User: How can a small helical protein cover a site where greasy helix surfaces lie beside charged side chains and polar loops? The target is an adenosine deaminase-like protein from Decapoda.

Target sequence: MYCSQSSNMDFLSYCKSLPKIELHAHLTGSLSDETVLRLLEAKRKEGAVNLPESAELTIQRGHNRTLEECFKLFGILHCLTDNLEAVKKITRDVIREFVSDNVRYLELRTTPKFIPDKMTKKDYIDTVLDTMIEEMKTNNIIVRLLLSIDRSRGVDDARNTVQLAKDYTTHEIYKTLICGIDVSGNPQSGKLTDYICVLEEAKKCGFRLAVHLAEIPSEEETLAVLKANIVDRIGHGTFIHLASGGSQELLDLVKHYQIPLEVCVSSNVKSGTVKNVQDHHLGLWRKEDHPLVICTDDKGIFSTSLSEEYCICAETFDLSKSDLIKMCISAVESTFLSHHEKHQLRLSIQDELNSLKGANNSFSGTD

Starting minibinder, 66 residues: GEEEVQRRVYDLVREYLGDIPRFSEEFIRDLSADIWWFYSAALRQGMPEEEAFDIMRRFLAEFRAR

The two are predicted to dock like this:
Amino acid sequence: MYCSQSSNMDFLSYCKSLPKIELHAHLTGSLSDETVLRLLEAKRKEGAVNLPESAELTIQRGHNRTLEECFKLFGILHCLTDNLEAVKKITRDVIREFVSDNVRYLELRTTPKFIPDKMTKKDYIDTVLDTMIEEMKTNNIIVRLLLSIDRSRGVDDARNTVQLAKDYTTHEIYKTLICGIDVSGNPQSGKLTDYICVLEEAKKCGFRLAVHLAEIPSEEETLAVLKANIVDRIGHGTFIHLASGGSQELLDLVKHYQIPLEVCVSSNVKSGTVKNVQDHHLGLWRKEDHPLVICTDDKGIFSTSLSEEYCICAETFDLSKSDLIKMCISAVESTFLSHHEKHQLRLSIQDELNSLKGANNSFSGTD
Amino acid sequence: GEEEVQRRVYDLVREYLGDIPRFSEEFIRDLSADIWWFYSAALRQGMPEEEAFDIMRRFLAEFRAR
Repeated sequence: MYCSQSSNMDFLSYCKSLPKIELHAHLTGSLSDETVLRLLEAKRKEGAVNLPESAELTIQRGHNRTLEECFKLFGILHCLTDNLEAVKKITRDVIREFVSDNVRYLELRTTPKFIPDKMTKKDYIDTVLDTMIEEMKTNNIIVRLLLSIDRSRGVDDARNTVQLAKDYTTHEIYKTLICGIDVSGNPQSGKLTDYICVLEEAKKCGFRLAVHLAEIPSEEETLAVLKANIVDRIGHGTFIHLASGGSQELLDLVKHYQIPLEVCVSSNVKSGTVKNVQDHHLGLWRKEDHPLVICTDDKGIFSTSLSEEYCICAETFDLSKSDLIKMCISAVESTFLSHHEKHQLRLSIQDELNSLKGANNSFSGTD
Repeated sequence: GEEEVQRRVYDLVREYLGDIPRFSEEFIRDLSADIWWFYSAALRQGMPEEEAFDIMRRFLAEFRAR
């Protein structure tokens, strides 16, 4: 029986009901306004006076934030996330917010933070990992961590980050929780080719690599890194496709290796690397029959959610409910989980999708 | 080029905050990266360079004042 018009569920609500996978979420950029306001209140109770007077107004702007206000928020967050209690709180809140958005698998990424007299990089990572373990006990979610390399900090910092990740591979409890390395930062900084050797070392240690590539026009750099055959996922990939300002050689290489793209539509528009949502390279890549995963990047900064990104993409590029379901299932294959873990997650997601089909009665998995 | 501007941004942050003991080297580096990101995104969207620097200076002045 056909009854889609009688469901009473709007499209955003439908997107919220989907079992989703988030692969590109920066921890400190993913804080909800509510979490940031609570951190600000805690700082004020400590008598902290080093915050910009405009901090509360900037936080309260939400969806209306200008580029300048997004940038100010990043600076404010550095002041607020300067202790281990704050790190625990943000990690817990971010995970729970993804759970409430029906995310079943989450890869968080974070640059290890050092603050003299308050926390070491090891203390920071341990607190994130311990909080992940605690939240997975009581929530229906699998969480994994990528340690982030900021390409503006130089190769020595990158080597330190890889060594930190390696130190956890022998730990009885943490040994599988750090699944990879992220390479991020301002794409106009540094030479990514200088990092190839340290990234090869990370691969040899068993880490998968998520690398921001072609976020701006960068054909020579992008080609050199792709030819090294070390990239397991591409962050953004805005200027790879010939029709989006890349080249046929880049397109062919990415398709040859079947490297998934992490597409972050709101982020790309807000940062000005994509002019309009309609111009987003997702529209090109969906026609290539290529692995794509819709992601949020900095959902707190951009005042969005994974479900909102799904909704934006579906409305902009005419993705059907069937298309979205296929994307939920296929995203499992793009995770940094082991083969066995992917199999279990796939079954779980499929079971949830089957229950959703039964509940809606009007939905077909064959669309 | 871009490396020269990135260095100017870092130097600007150190000029405003580098002599204040409570702002660690790590904080200065993190804030410099954020300011560099803003500058890059602002210019991509057509903001004049000097306007971007004026905004950056005003923001840094807020931190220094406290």

Model: It has to bury nonpolar surface while leaving polar groups with either partners or water. The starting binder lays its second helix along the site, flanked by its first and third. All structures and effects described here come from computation, with no experimental measurement. Each variant is compared with the current lead, initially the starting design.

User: What does Arg29→Gln do in the binder's second helix?

Model: It is predicted to be harmless, with no real gain, so the starting design stays. Both side chains only graze target Arg153, which suggests there is little interaction to lose.

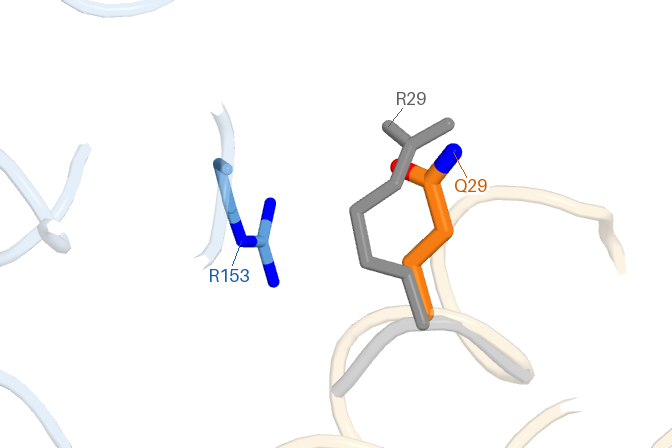
Arg29→Gln beside target Arg153, with the old side chain gray, the new one orange and target residues blue. Here and below, any dashes link polar atoms that lie close in one sampled model; only those that persist from model to model count as bonds in the text.

User: And Gln6→Met in the first helix with Gln45→Gly in the second?

Model: The pair is predicted to be harmful and is dropped. Methionine cannot replace the hydrogen bond from binder Gln6 to target Ser189. Glycine gives up Gln45's hydrogen bond to the backbone of target Lys270 and its contact with Gly272. Either loss could matter, as could glycine's tendency to loosen helices.

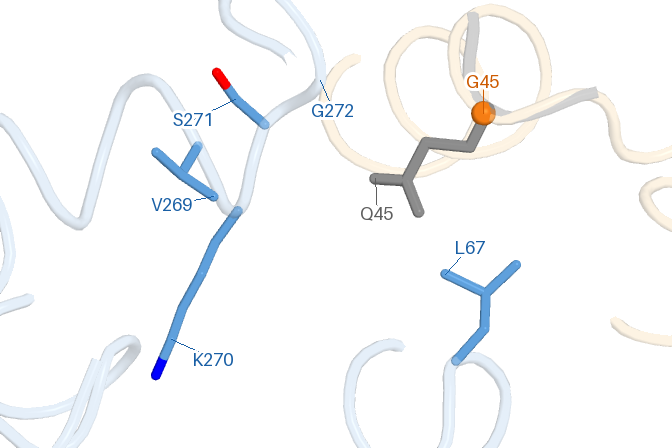
Gln45→Gly near target Lys270, Ser271 and Gly272.

User: What about Arg22→Glu and Arg66→Ile, both outside the binder's helices?

Model: Together they are predicted to be harmless, but they do not displace the current lead. Binder Arg22 rests against target Asn50, which glutamate hardly reaches. At the binder's tail, Ile66 keeps arginine's contact with Asn50 and adds target Leu51 and Pro52. The loss and gain may cancel, or neither may matter much.

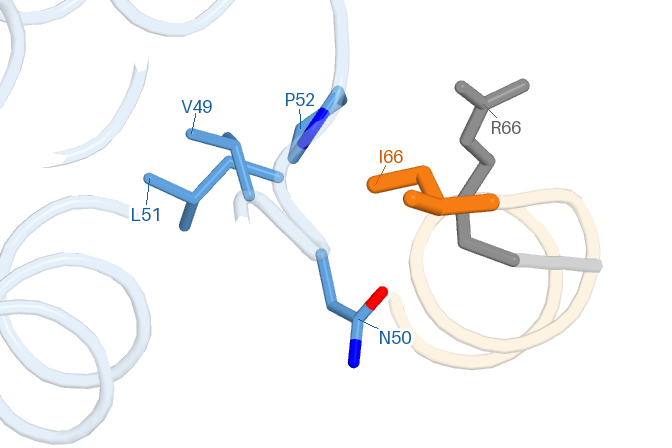
Arg66→Ile beside target Asn50, Leu51 and Pro52.

User: How does Glu62→Val fare in the third helix?

Model: It is predicted to be harmful, so glutamate stays. Either residue touches target Pro52, but with valine present, binder Phe63 loses its own contact with that proline. Valine branches close to the backbone and suits helices poorly, so it may disturb its neighbor.

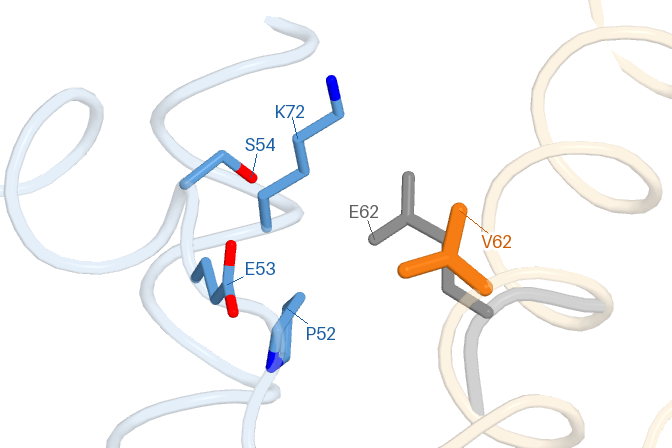
Glu62→Val near target Pro52 and Lys72.

User: Suppose Arg29→Trp and Asp34→Met in the second helix come with Phe59→Glu in the third?

Model: That combination is predicted to be harmful and is set aside. Binder Trp29 makes fuller contact with target Arg153, while Met34 touches target Phe74 and His78 without aspartate's hydrogen bond to the histidine. Binder Phe59 lies against target Pro52, Phe71 and Lys72. Its replacement loses Pro52 and brings negative charge near target Glu68. New salt bridges from binder Glu59 and Glu62 to Lys72 apparently cannot offset the combined costs.

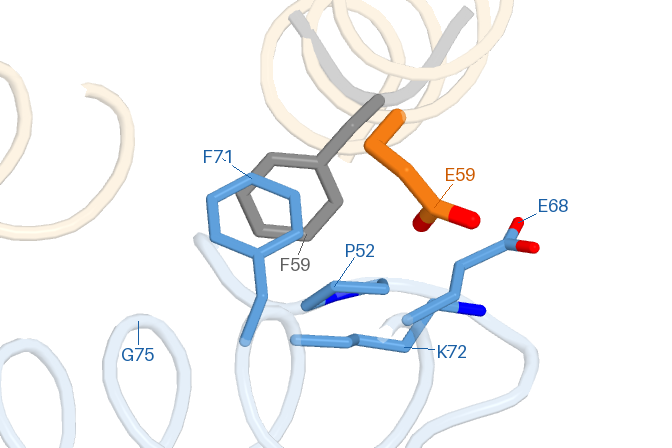
Phe59→Glu among target Pro52, Glu68, Phe71 and Lys72.

User: What happens with Gln6→Glu, Trp36→Phe and Arg66→Gln?

Model: This variant is predicted to be helpful and becomes the current lead. Binder Glu6 keeps the hydrogen bond to target Ser189 and fits more closely against it. In the second helix, Phe36 preserves the backbone hydrogen bond and packing with target Asn186, trading tryptophan's bond to Ser189 for contact with target Gln188. Binder Gln66 reaches beyond target Asn50 to Leu51 and Pro52. A closer fit to these loops may explain the gain, though no single substitution can be credited.

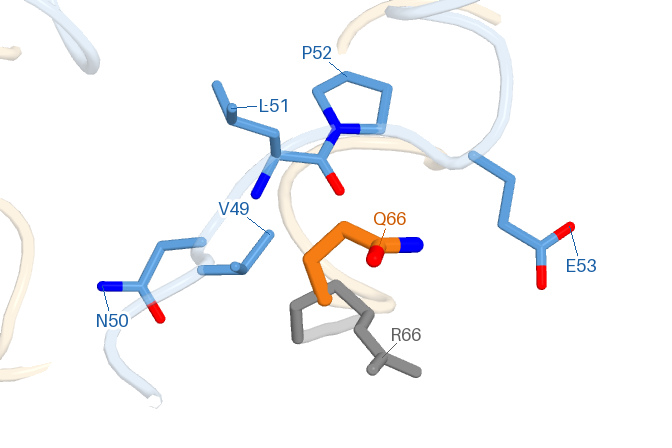
Arg66→Gln alongside target Asn50, Leu51 and Pro52.

User: On that background, what about Glu2→Ala in the first helix and Met56→Leu in the third?

Model: They are predicted to be helpful, and both enter the current lead. Binder Ala2 still touches target Gln188, although glutamate's hydrogen bond is gone. Leu56 reaches target Phe71, where methionine has no lasting contact. Elsewhere, binder Leu31 settles against target Phe74 and His78, while binder Trp37 exchanges Leu67 and Phe74 for Asn186. The new nonpolar packing plausibly outweighs the losses.

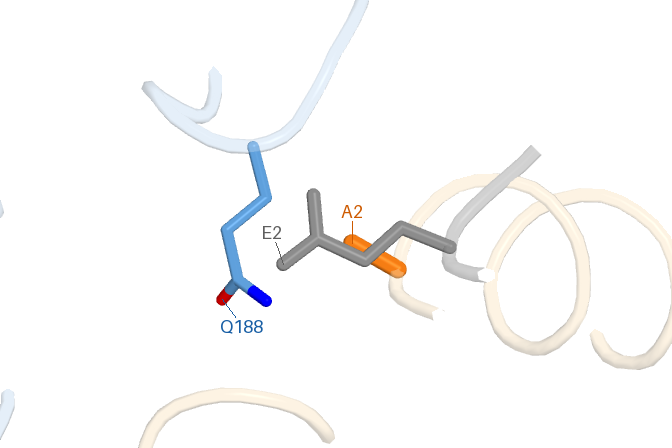
Glu2→Ala next to target Gln188.

User: What is the effect of Arg44→Gln, late in the second helix?

Model: The substitution is predicted to be harmful and is not kept. Binder Arg44 hydrogen-bonds to target Gln188 and the backbone of Ser271 while lying along Gly272 and Thr273. Glutamine holds none of these, and binder Gln45 also loses its bond to target Lys270. Arginine's reach and broad hydrogen-bonding tip seem suited to spanning these loops.

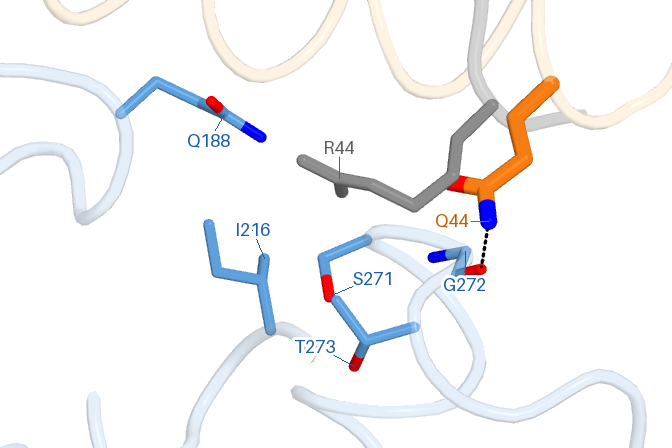
Arg44→Gln facing target Gln188, Ser271, Gly272 and Thr273.

User: And Arg44→Lys with the third-helix substitutions Ile55→Arg and Phe59→Tyr?

Model: These are predicted to be very harmful, so the current lead stands. Binder Lys44 loses arginine's hydrogen bonds and merely brushes target Ile216. Arg55 swaps isoleucine's packing against target Leu67, Glu68 and Phe71 for a salt bridge to Glu68. Tyr59 bonds to the backbone of target Lys72 but leaves Phe71. The whole binder also shifts, making the damage hard to apportion.

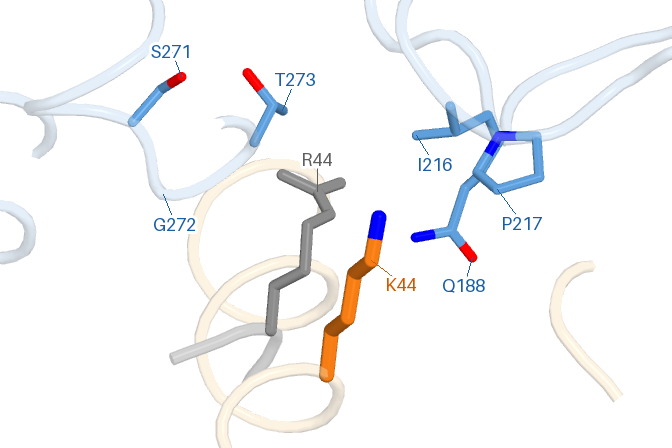
Arg44→Lys near target Gln188, Ile216 and Ser271.

User: What does Phe59→Asp do alone?

Model: It is predicted to be strongly harmful, and phenylalanine stays. Aspartate still touches target Lys72, but gives up Phe71 and sits near the like charge of Glu68. Binder Tyr39 and Leu56 lose Phe71 too. The likely cost is a disrupted hydrophobic cluster compounded by repulsion.

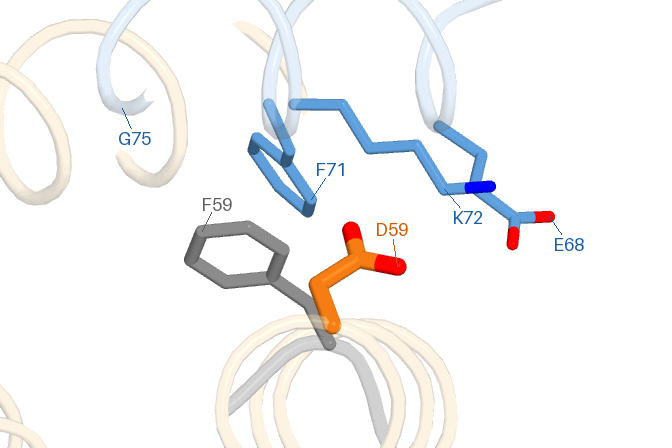
Phe59→Asp beside target Glu68, Phe71 and Lys72.

User: How about Glu26→Val and Leu31→Ser in the second helix?

Model: A large harmful effect is predicted, and neither is adopted. Binder Val26 touches target Phe114 just as glutamate does. Ser31, however, scarcely reaches target His78, whereas leucine covers both it and Phe74. Binder Ile35 also parts from target Phe71. The contacts point toward position 31, though this pair cannot separate the effects.

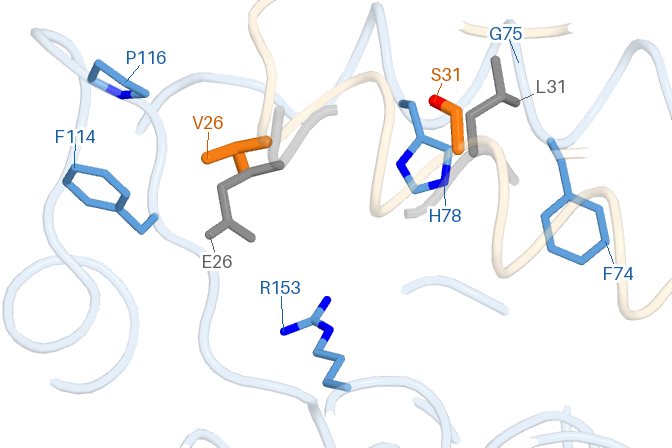
Leu31→Ser and Glu26→Val with target Phe74, His78 and Phe114.

User: What follows from Phe63→Leu in the third helix?

Model: Leucine is predicted to be harmful here, leaving the current lead unchanged. Binder Phe63 rests on target Gly75 and Cys79, while leucine makes no consistent contact. Being hydrophobic appears insufficient without the ring's reach.

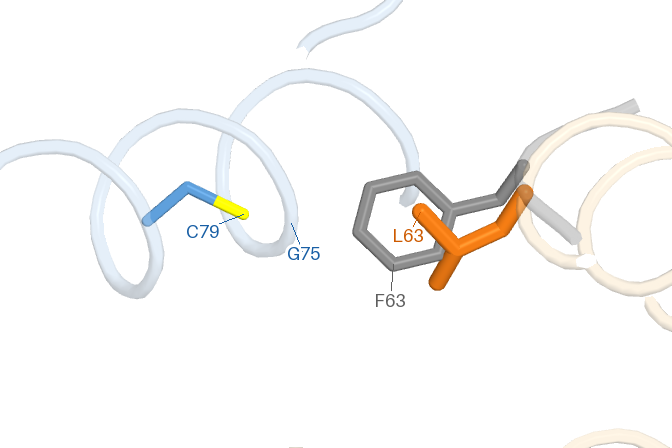
Phe63→Leu opposite target Gly75 and Cys79.

User: And Phe38→Ala in the second helix?

Model: This one is predicted to be helpful and joins the current lead. Binder Phe38 contacts target Cys70, Phe74 and Ile301, whereas alanine meets Phe71. Neighboring binder Trp37 regains target Phe74 and releases Asn186. The bulky ring may crowd this spot, although the contacts alone do not establish why the smaller residue does better.

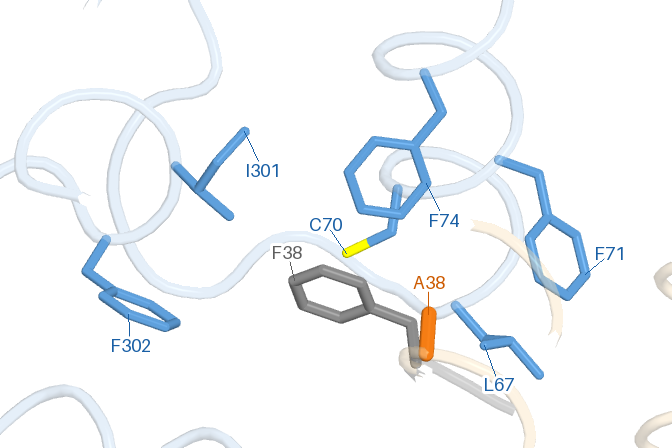
Phe38→Ala among target Cys70, Phe71, Phe74 and Ile301.

User: What about combining Glu26→Ile, Trp37→Tyr and Phe59→Leu?

Model: The set is predicted to be very harmful and is discarded. Binder Ile26 retains target Phe114 and Pro116, and Leu59 retains target Phe71 and Lys72. The clearest change is at binder position 37: tryptophan lies against target Phe74, Ser271 and Phe302, while tyrosine turns to Asn186 and Pro187 and hydrogen-bonds to Glu215. Leaving those aromatic partners may be costly, but the other substitutions could contribute.

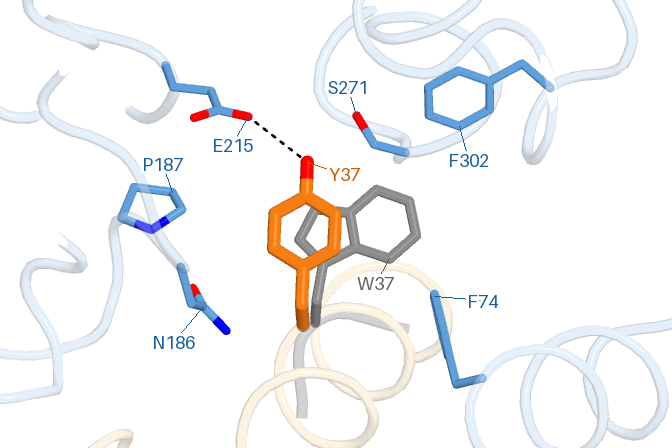
Trp37→Tyr with target Phe74, Asn186, Glu215 and Phe302.

User: How do Glu6→Val, Arg44→Glu and Gln45→Leu compare with the current lead?

Model: They are predicted to be severely harmful, so none carries forward. Binder Val6 loses the hydrogen bond to target Ser189, Glu44 loses those to target Gln188 and Ser271, and Leu45 loses the bond to target Lys270. Glu44 and Leu45 still touch target Gly272, suggesting that contact alone is a poor substitute for hydrogen bonding along this edge.

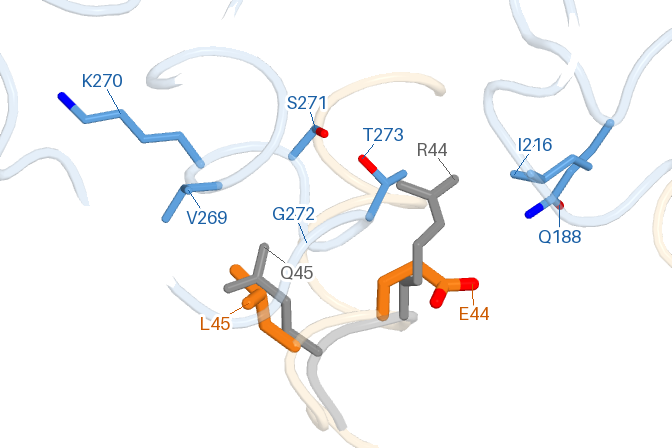
Arg44→Glu and Gln45→Leu near target Gln188, Lys270, Ser271 and Gly272.

User: What does Leu31→Ser do by itself?

Model: Even alone it is predicted to be very harmful, and leucine is retained. Serine again loses target Phe74 and only skims His78, while binder Phe63 loses target Cys79 and binder Arg58 loses its salt bridge to Glu68. A small polar side chain probably leaves this aromatic patch poorly covered, which could also account for the result with Glu26→Val.

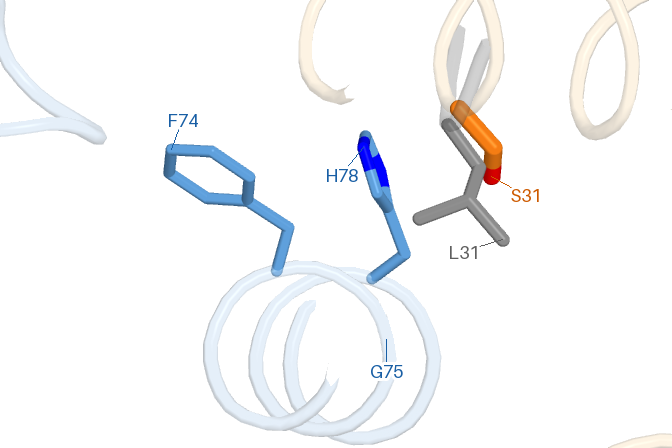
Leu31→Ser beside target Phe74, Gly75 and His78.

User: And Asp34→Tyr with Ile35→Leu, midway along the second helix?

Model: The pair is predicted to be highly harmful and is not adopted. Binder Tyr34 touches target Phe74 and His78 but lacks aspartate's hydrogen bond to His78. Leu35 hardly reaches target Phe71, which isoleucine sits against. Binder Leu31 and Phe59 also lose Phe74 and Phe71 respectively, so the altered shapes may unsettle the surrounding packing.

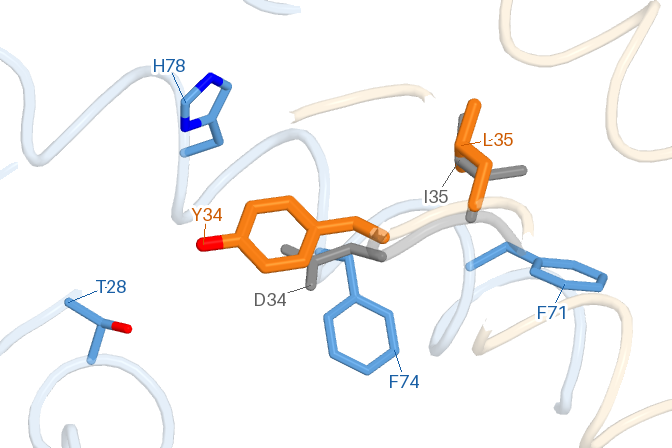
Asp34→Tyr and Ile35→Leu facing target Phe71, Phe74 and His78.

User: Which design ranks best overall?

Model: It is the current lead carrying Glu2→Ala, Gln6→Glu, Trp36→Phe, Phe38→Ala, Met56→Leu and Arg66→Gln. It is predicted to be far better than the start, and its interface is modelled with confidence.

Its sequence: GAEEVERRVYDLVREYLGDIPRFSEEFIRDLSADIFWAYSAALRQGMPEEEAFDILRRFLAEFRAQ

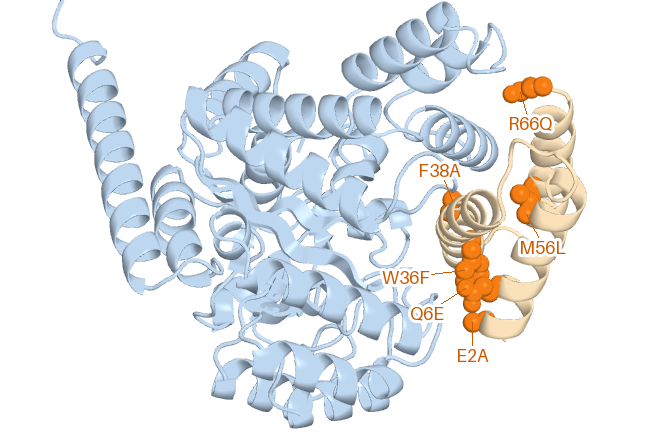
The final complex, with the target pale blue, the binder pale orange and side chains that differ from the start as orange spheres.

User: What does this target want from a binder?

Model: The predictions favor well-fitted nonpolar side chains over the target helix bearing Phe71, Phe74, His78 and Cys79. Single substitutions support binder Leu31, Phe59 and Phe63, along with a small alanine at 38 and glutamate over valine at 62. Support for binder Ile35, Trp37, Ile55 and Leu56 is less direct, because they change only in combinations.

Around that core, the predictions favor hydrogen bonds, most clearly from binder Arg44 to target Gln188 and the Ser271 backbone. Combined variants also point to binder Glu6 for target Ser189, Asp34 for His78 and Gln45 for the Lys270 backbone.

They disfavor acidic residues at binder position 59 near target Glu68, smaller side chains at 31, 44 or 63, and trading the packing around target Phe71 for new polar contacts.